# A nanobody against a DUF3791 domain-containing protein

A lone tyrosine on a helix marks this site on the DUF3791 domain-containing protein of Methanomethylophilus alvi. Around it lie a lysine, a histidine followed by two methionines, and the N-terminal loop. The binder is a 113-residue nanobody.

Target: MTELNPKKVSEYVIAAFSEAHGMSVSDAREFIDRYGGTEYIERCYKSFAHMMAPDMVNTLRRHIEWAGGTCPPIVRTDI

Starting nanobody: QVQLQESGGGLVQPGGSLRLSCAASGTPIVFITMGWYRQAPGKERELVASIDSDDNIKYAESVEGRFTISRDNVKNTLYLQMNSLKPEDTAMYYCRDEDSDSWGQGTQVTVSS

Backbone model:
């Protein structure tokens, strides 16, 4: 069994989100946390771990928008 | 679901070096346990090196100190740096996703004078 850790997955997704939107990691974390995004990633961590980074970012964006947030535009599509 | 493609094998003299690459697609390898295996003619496939998601590394005793496993999470690529190669290192080398039991097609390493 893989030693997969929900926090390792959420940190990876937060970093990918930061890169995709041209934000600092701390700004991305604060924005994501405002809409329960870290908890969402960690609850679904096994699914996130099977996505490549662009899909992780889009999945998290959909959650944030569903939760009432407005995501900034994506500035890097290769993440 | 992971797809693996090895490269970097070839013919090299004893004492030489090669670096093997395994390009992975379909899942980030940072979250899984990856390994290099080898199989010489007439022998069983054996573990050479593995690296898990926490960067815990294991080596076969016969290669420790000479081979180095690593990965590049941006390129999603696993590496095996092989130094001080010996004729007994001659084998087909395979990349493996330990979690899904997926294998690449292999790359031949031949160490001969």
């Amino acid at each position: 069994m893989t030693e997969l850790n929900p926090k390792k997955v959420s940190e990876y997704v937060i970093a990918a989100f930061s890169e995709a939107h041209g934000m600092s990691v701390s700004d991305a974390r604060e924005f994501i946390d405002r809409y329960g995004g870290t908890e969402y990633i960690e609850r679904c961590y096994k699914s996130f771990a099977h996505m490549m980074a662009p899909d992780m970012v889009n999945t998290l964006r959909r959650h944030i928008e569903w939760a009432g947030g407005t995501c900034p535009p994506i500035v890097r599509t290769d993440i | 679901q992971v797809q693996l493609q090895e490269s970097g094998g070839g013919l090299v003299q004893p004492g030489g070096s090669l670096r093997l690459s395994c390009a992975a697609s379909g899942t980030p390898i940072v979250f899984i346990t990856m390994g290099w295996y080898r199989q010489a003619p007439g022998k069983e496939r054996e573990l050479v090196a593995s690296i898990d998601s926490d960067d815990n590394i294991k080596y076969a005793e016969s290669v420790e100190g000479r081979f180095t496993i690593s990965r590049d999470n941006v390129k999603n690529t696993l590496y095996l740096q092989m130094n001080s190669l010996k004729p007994e290192d001659t084998a087909m080398y395979y990349c493996r996703d330990e979690d899904s039991d997926s294998w690449g097609q292999g790359t031949q390493v031949t160490v001969s004078s």

All structures and effects described here are computed predictions of the binding interface, not measurements. Numbering is sequential along each chain, with no antibody scheme. Mutations are always in the nanobody, and each variant is compared with the parent sequence, the best design so far.

At the start, CDR1 makes most of the contacts. Its F31 lies against target L4, K8, V9, Y12, A49 and M56, its V30 against Y12, and its P28 against M51 and M52. Nanobody T27, S53 and D99 hydrogen-bond to target A49, K8 and T2, respectively.

## The N-terminal loop and the helical face

With D99→E in CDR3, predicted binding is essentially unchanged. The aspartate touches and hydrogen-bonds to target T2, while the longer glutamate finds no lasting partner. That bond therefore seems to contribute little, and the parent sequence stays.

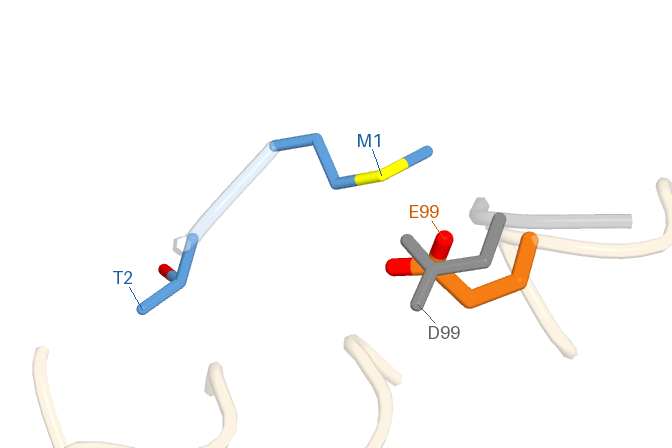
D99→E near target M1 and T2, with the old side chain in gray, the new one in orange and target residues in blue. The close-ups each come from a single predicted structure, whose polar contacts are dashed; the text goes by what most predictions agree on, which may be fewer bonds.

The combination G26→P, P28→A, F31→N and D99→E is computed to be unfavorable. The variant cannot be placed reliably on the target. Asparagine replaces the ring that covers the hydrophobic patch around target V9, and alanine offers the methionines less surface. Either could matter, as could a stiffer backbone at position 26.

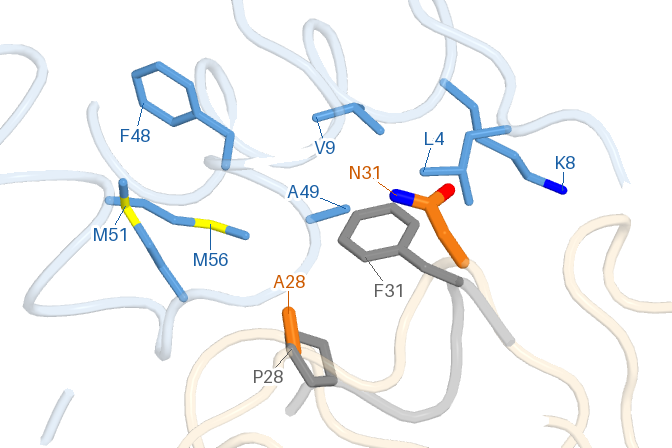
F31→N and P28→A with target L4, K8, V9, A49, M51 and M56.

F31→W leaves predicted binding about where it was. Tryptophan keeps the contacts with target L4, K8, V9, Y12 and A49, loses M56, and hydrogen-bonds to the A49 backbone. The pose shifts, so that nanobody D54 meets target T2 and forms a salt bridge with K8, while nanobody V74 reaches target E19. The patch accepts a larger ring without apparent benefit, and F31 is retained.

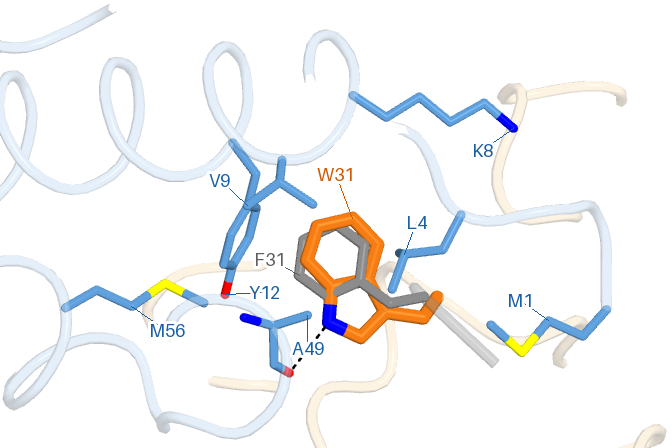
F31→W among target L4, K8, V9, Y12, A49 and M56.

Together, G26→K, P28→R, I32→V and D54→P are predicted to destabilize the complex. No dependable pose emerges. Of the replaced residues, only P28 has substantial contacts in the parent sequence, and a charged arginine may suit target M51 and M52 poorly. The new proline could also distort CDR2.

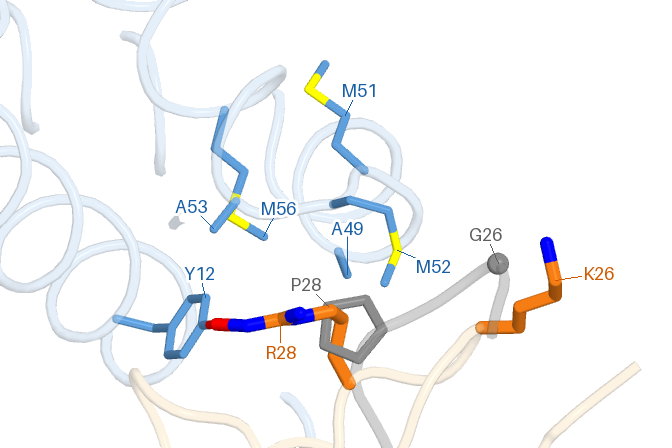
P28→R and G26→K near target Y12, A49, M51 and M52.

Predicted binding is reduced for V30→K, F31→Y, I32→R and S53→H. The docking becomes uncertain. V30 and F31 normally give target Y12 nonpolar neighbors, and S53 bonds to target K8 through its backbone. Two new positive charges in CDR1, near that lysine, are a plausible liability, though no single mutation is isolated.

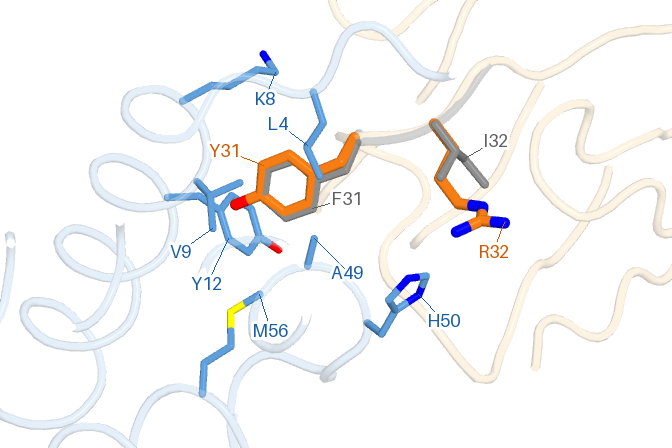
F31→Y and I32→R, laid onto the parent sequence's pose, with target K8, V9, Y12, A49 and H50.

## The methionine pair and the neighboring patch

P28→A on its own is computed to be unfavorable. Proline rests on target M51 and M52, whereas the alanine variant has no well-defined pose. Alanine probably gives up both packing and backbone restraint, with nothing to compensate.

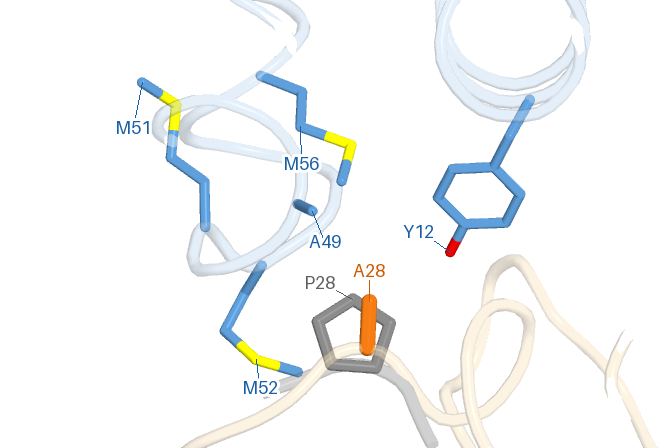
P28→A beside target Y12, M51 and M52.

P28→M is predicted to destabilize the complex. Again the nanobody fails to settle into a pose. Methionine has ample nonpolar surface for target M51 and M52, so hydrophobicity alone appears insufficient at this position.

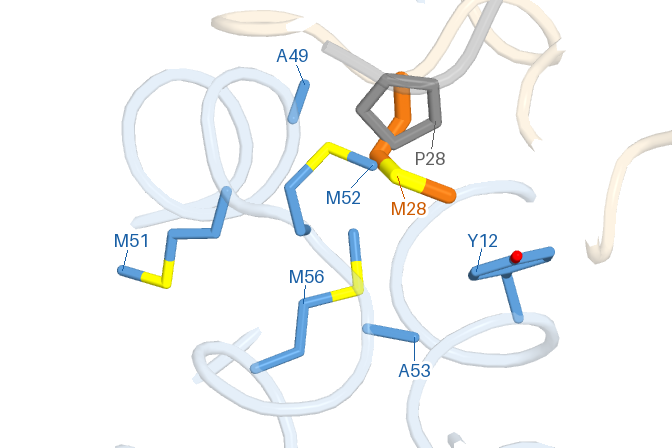
P28→M with target Y12, A49, M51, M52 and A53.

For F31→R, N56→S and D99→E, predicted binding is reduced. The model gives no trustworthy arrangement of the two chains. Nanobody N56 has no stable target contact, and D99→E is about neutral alone. Suspicion thus falls on the arginine, which would bring a charge to the patch of target L4, V9 and Y12.

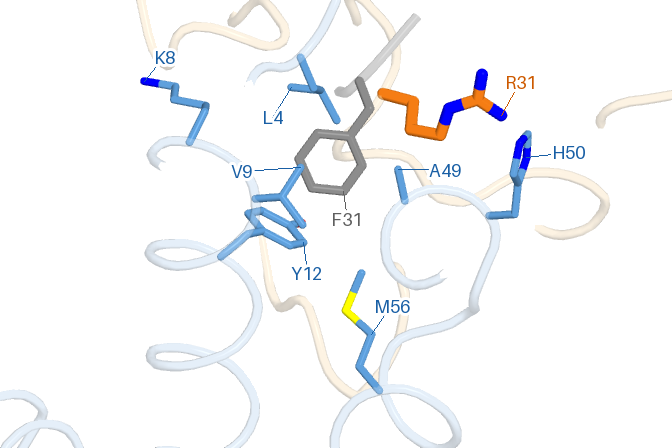
F31→R at the target patch of L4, K8, V9, Y12 and A49.

P28→N is predicted to stabilize the complex. Asparagine keeps the contact with target M52 and trades packing on M51 for a hydrogen bond to its backbone. The backbone of nanobody G26 now bonds to target H50. Target K8 loses its contact with F31, but gains a salt bridge with D54 and bonds to the side chain of S53 instead of its backbone. A short amide may anchor the loop in a way that alanine and methionine cannot. This variant becomes the parent sequence.

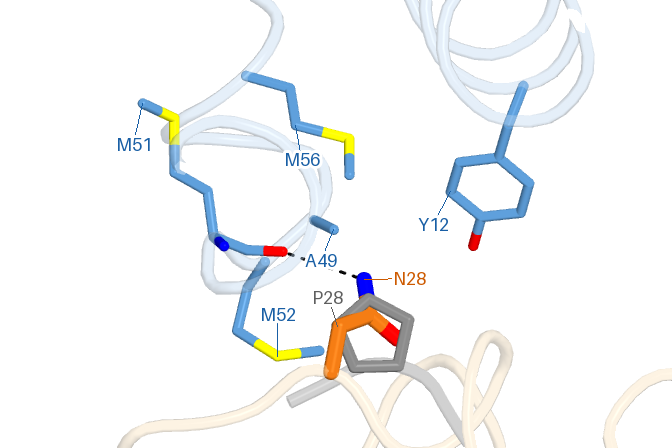
P28→N with target Y12, A49, M51 and M52.

## CDR1 between the histidine and the N-terminus

T27→Y, F31→L and D99→A together are computed to be strongly favorable. In the parent sequence, T27 only grazes target H50 and M52, and D99 no longer has a steady contact. Now Y27 lies against target H50 and M51, and A99 against E3 and L4, where removing an acid may ease repulsion from E3. L31 covers target K8, V9 and Y12, giving up phenylalanine's contacts with L4, A49 and M56.

The pose shifts as well. Nanobody I32 meets target H50, while T33 meets M1 and pairs backbone to backbone with E3. G26 loses its bond to H50, and N28 its hold on the two methionines. The credit cannot be divided among the three mutations, and all are carried forward.

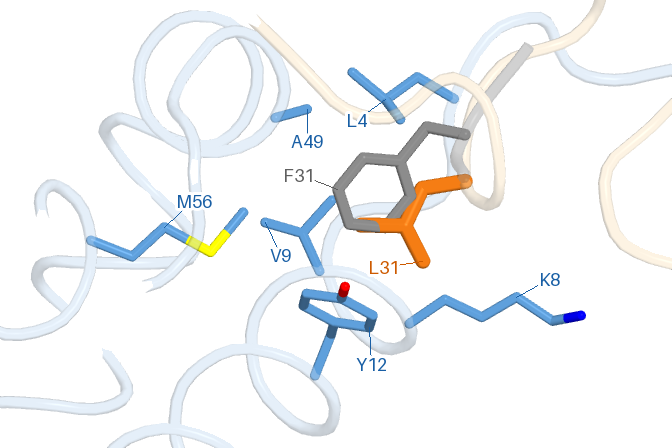
F31→L with target L4, K8, V9, Y12, A49 and M56.

Predicted binding is improved by G26→Y, T33→L, I57→V and D101→G. Leucine 33 gives up threonine's hydrogen bonds from the side chain to the target backbone at T2 and E3. It packs along M1, T2 and E3 and keeps the backbone pairing with E3. Positions 26 and 57 remain marginal, 101 remains out of steady contact, and nanobody E98 loses its packing on E3. Better nonpolar coverage of the N-terminus is a possible explanation, although leucine is not tested alone. All four mutations enter the parent sequence.

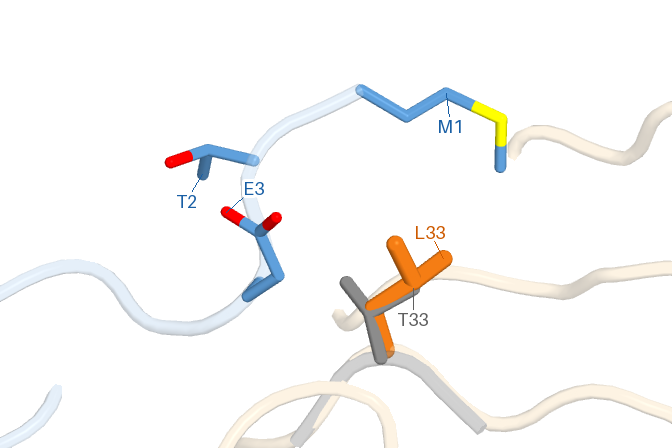
T33→L along target M1, T2 and E3.

The set Y26→G, Y27→T and V30→I is predicted to destabilize the complex severely. No reliable pose remains. The two reversions remove a peripheral ring and the ring resting on target H50 and M51, while isoleucine adds bulk beside target Y12. Losing Y27 is a likely contributor.

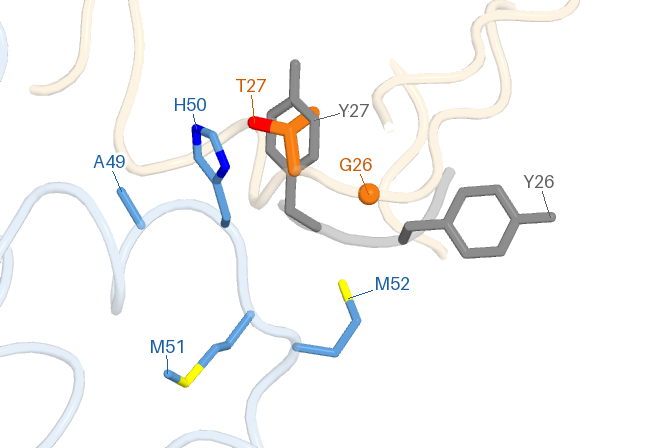
Y27→T and Y26→G near target A49, H50, M51 and M52.

Y26→F, V30→L and E98→R are computed to be very unfavorable. The binding mode is unresolved even though Y27 is intact. Y26 and E98 only brush the target, leaving V30 on target Y12 as the one firm contact altered. Space there may be tight, but the charge reversal at 98 could also disturb CDR3.

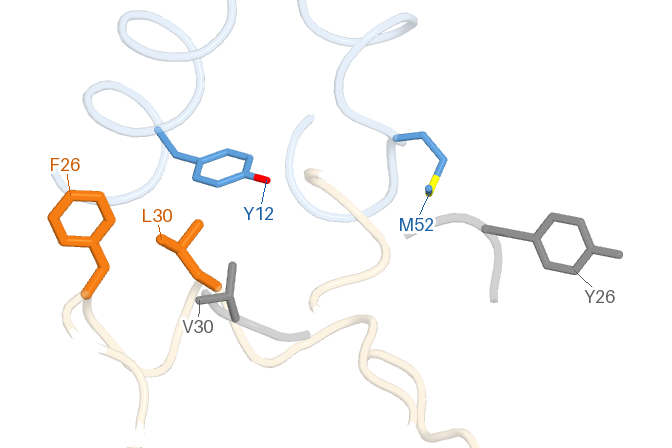
V30→L and Y26→F with target Y12 and M52.

## CDR2 and the edges of the site

Predicted binding is sharply reduced with N28→L, S50→W, D54→Y and K58→S. This variant has no convincing pose. In the parent sequence, N28 now hydrogen-bonds to target Y12, D54 pairs with target K8, and K58 lies against target M1. The mutations remove both polar links, shorten the side chain at 58 and add a bulky ring near M1, so several causes are possible.

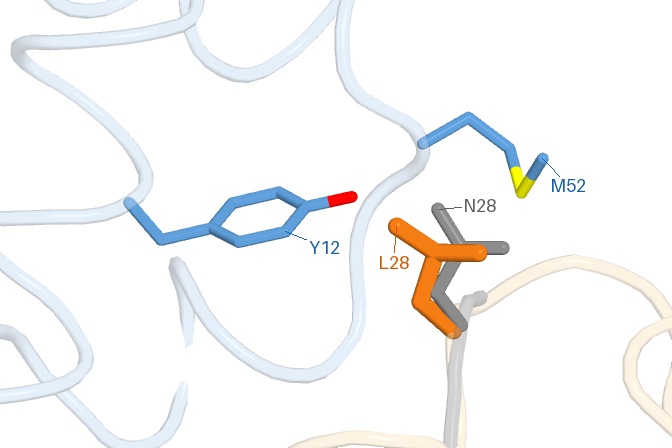
N28→L, laid onto the parent sequence's pose, with target Y12 and M52.

Y26→L, I51→M, V57→L and S100→T are computed to be strongly unfavorable. Yet nanobody positions 26, 51 and 57 still skim the target, T100 meets target H50 as serine does, and L31 adds a contact with target A49. The contacts do not explain the loss.

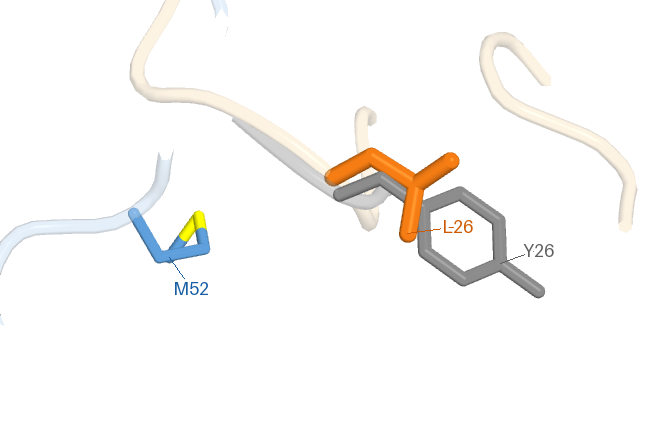
Y26→L next to target M52.

Y27→F, I32→Y, S50→K and S100→A are predicted to destabilize the complex greatly. The nanobody's placement becomes doubtful. Y27, I32 and S100 all lie against target H50, so three sides of its surroundings change at once. A ring at 32 may crowd the histidine, and the new lysine may fit poorly near target M1.

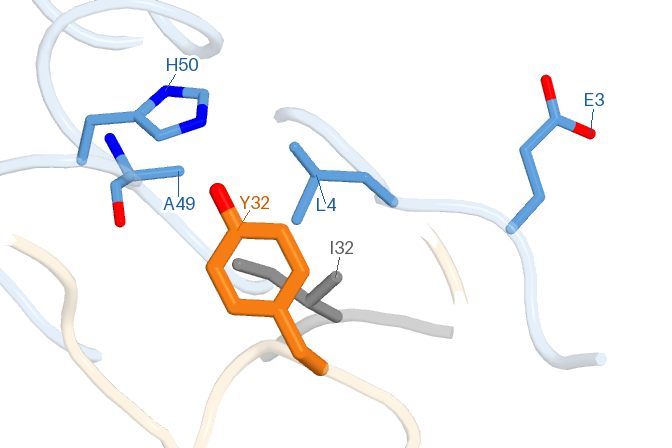
I32→Y with target E3, L4, A49 and H50.

With D54→Y, V57→W and S100→D, predicted binding is much reduced. Tyrosine 54 packs against target T2 and K8 and hydrogen-bonds to N5, but the salt bridge is gone. W57 hardly reaches target M1, and D100 stays on H50. Nanobody N28, L31 and D52 gain contacts with target M52, A49 and the T2 backbone, respectively. However, I32 leaves H50, and L33 loses both T2 and its backbone pairing with E3. The new contacts apparently do not make up for those lost.

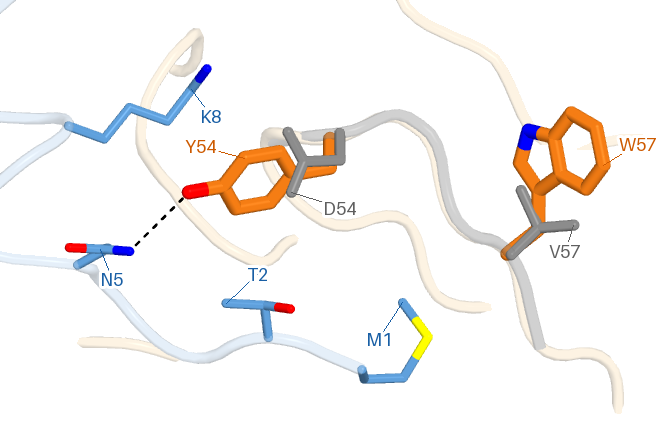
D54→Y and V57→W with target M1, T2, N5 and K8.

## What the target wants

The best design carries G26→Y, T27→Y, P28→N, F31→L, T33→L, I57→V, D99→A and D101→G. Its modelled interface is confident, and its predicted binding is greatly improved over the start.

Final nanobody: QVQLQESGGGLVQPGGSLRLSCAASYYNIVLILMGWYRQAPGKERELVASIDSDDNVKYAESVEGRFTISRDNVKNTLYLQMNSLKPEDTAMYYCRDEASGSWGQGTQVTVSS

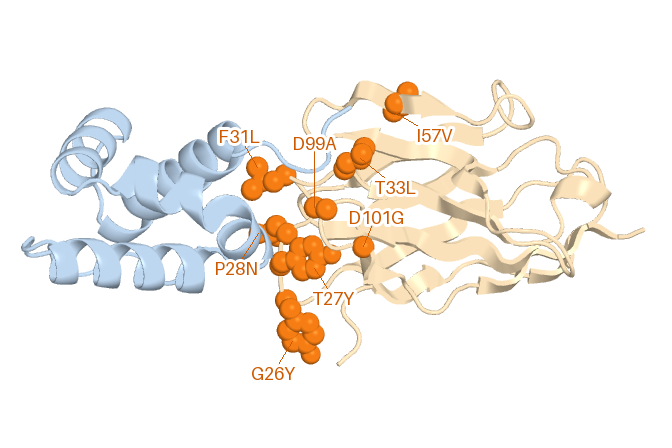
The final complex, with the target in pale blue, the nanobody in pale orange and side chains that differ from the start as orange spheres.

The predictions favor an interface led by CDR1. Against target K8, V9 and Y12, they favor nonpolar side chains, valine at 30 and leucine at 31, with an asparagine at 28 that hydrogen-bonds to Y12. Target H50 is enclosed by an aromatic Y27, an aliphatic I32 and a small S100, and hydrogen-bonds to nanobody D97.

Along the target's N-terminus, the favored design packs L33 against M1 to E3 while pairing backbones with E3. A small, uncharged A99 sits on target E3 and L4, and nanobody D52 and K58 rest on M1. An acid at 54 complements target K8. Apart from N28, these preferences come from combined mutations or retained contacts, so their individual weights are uncertain.

The predictions disfavor alanine or methionine in place of the starting proline at 28. More tentatively, they argue against positive charges in CDR1, larger side chains at 30, and giving up the K8 salt bridge or the E3 backbone pairing for extra packing.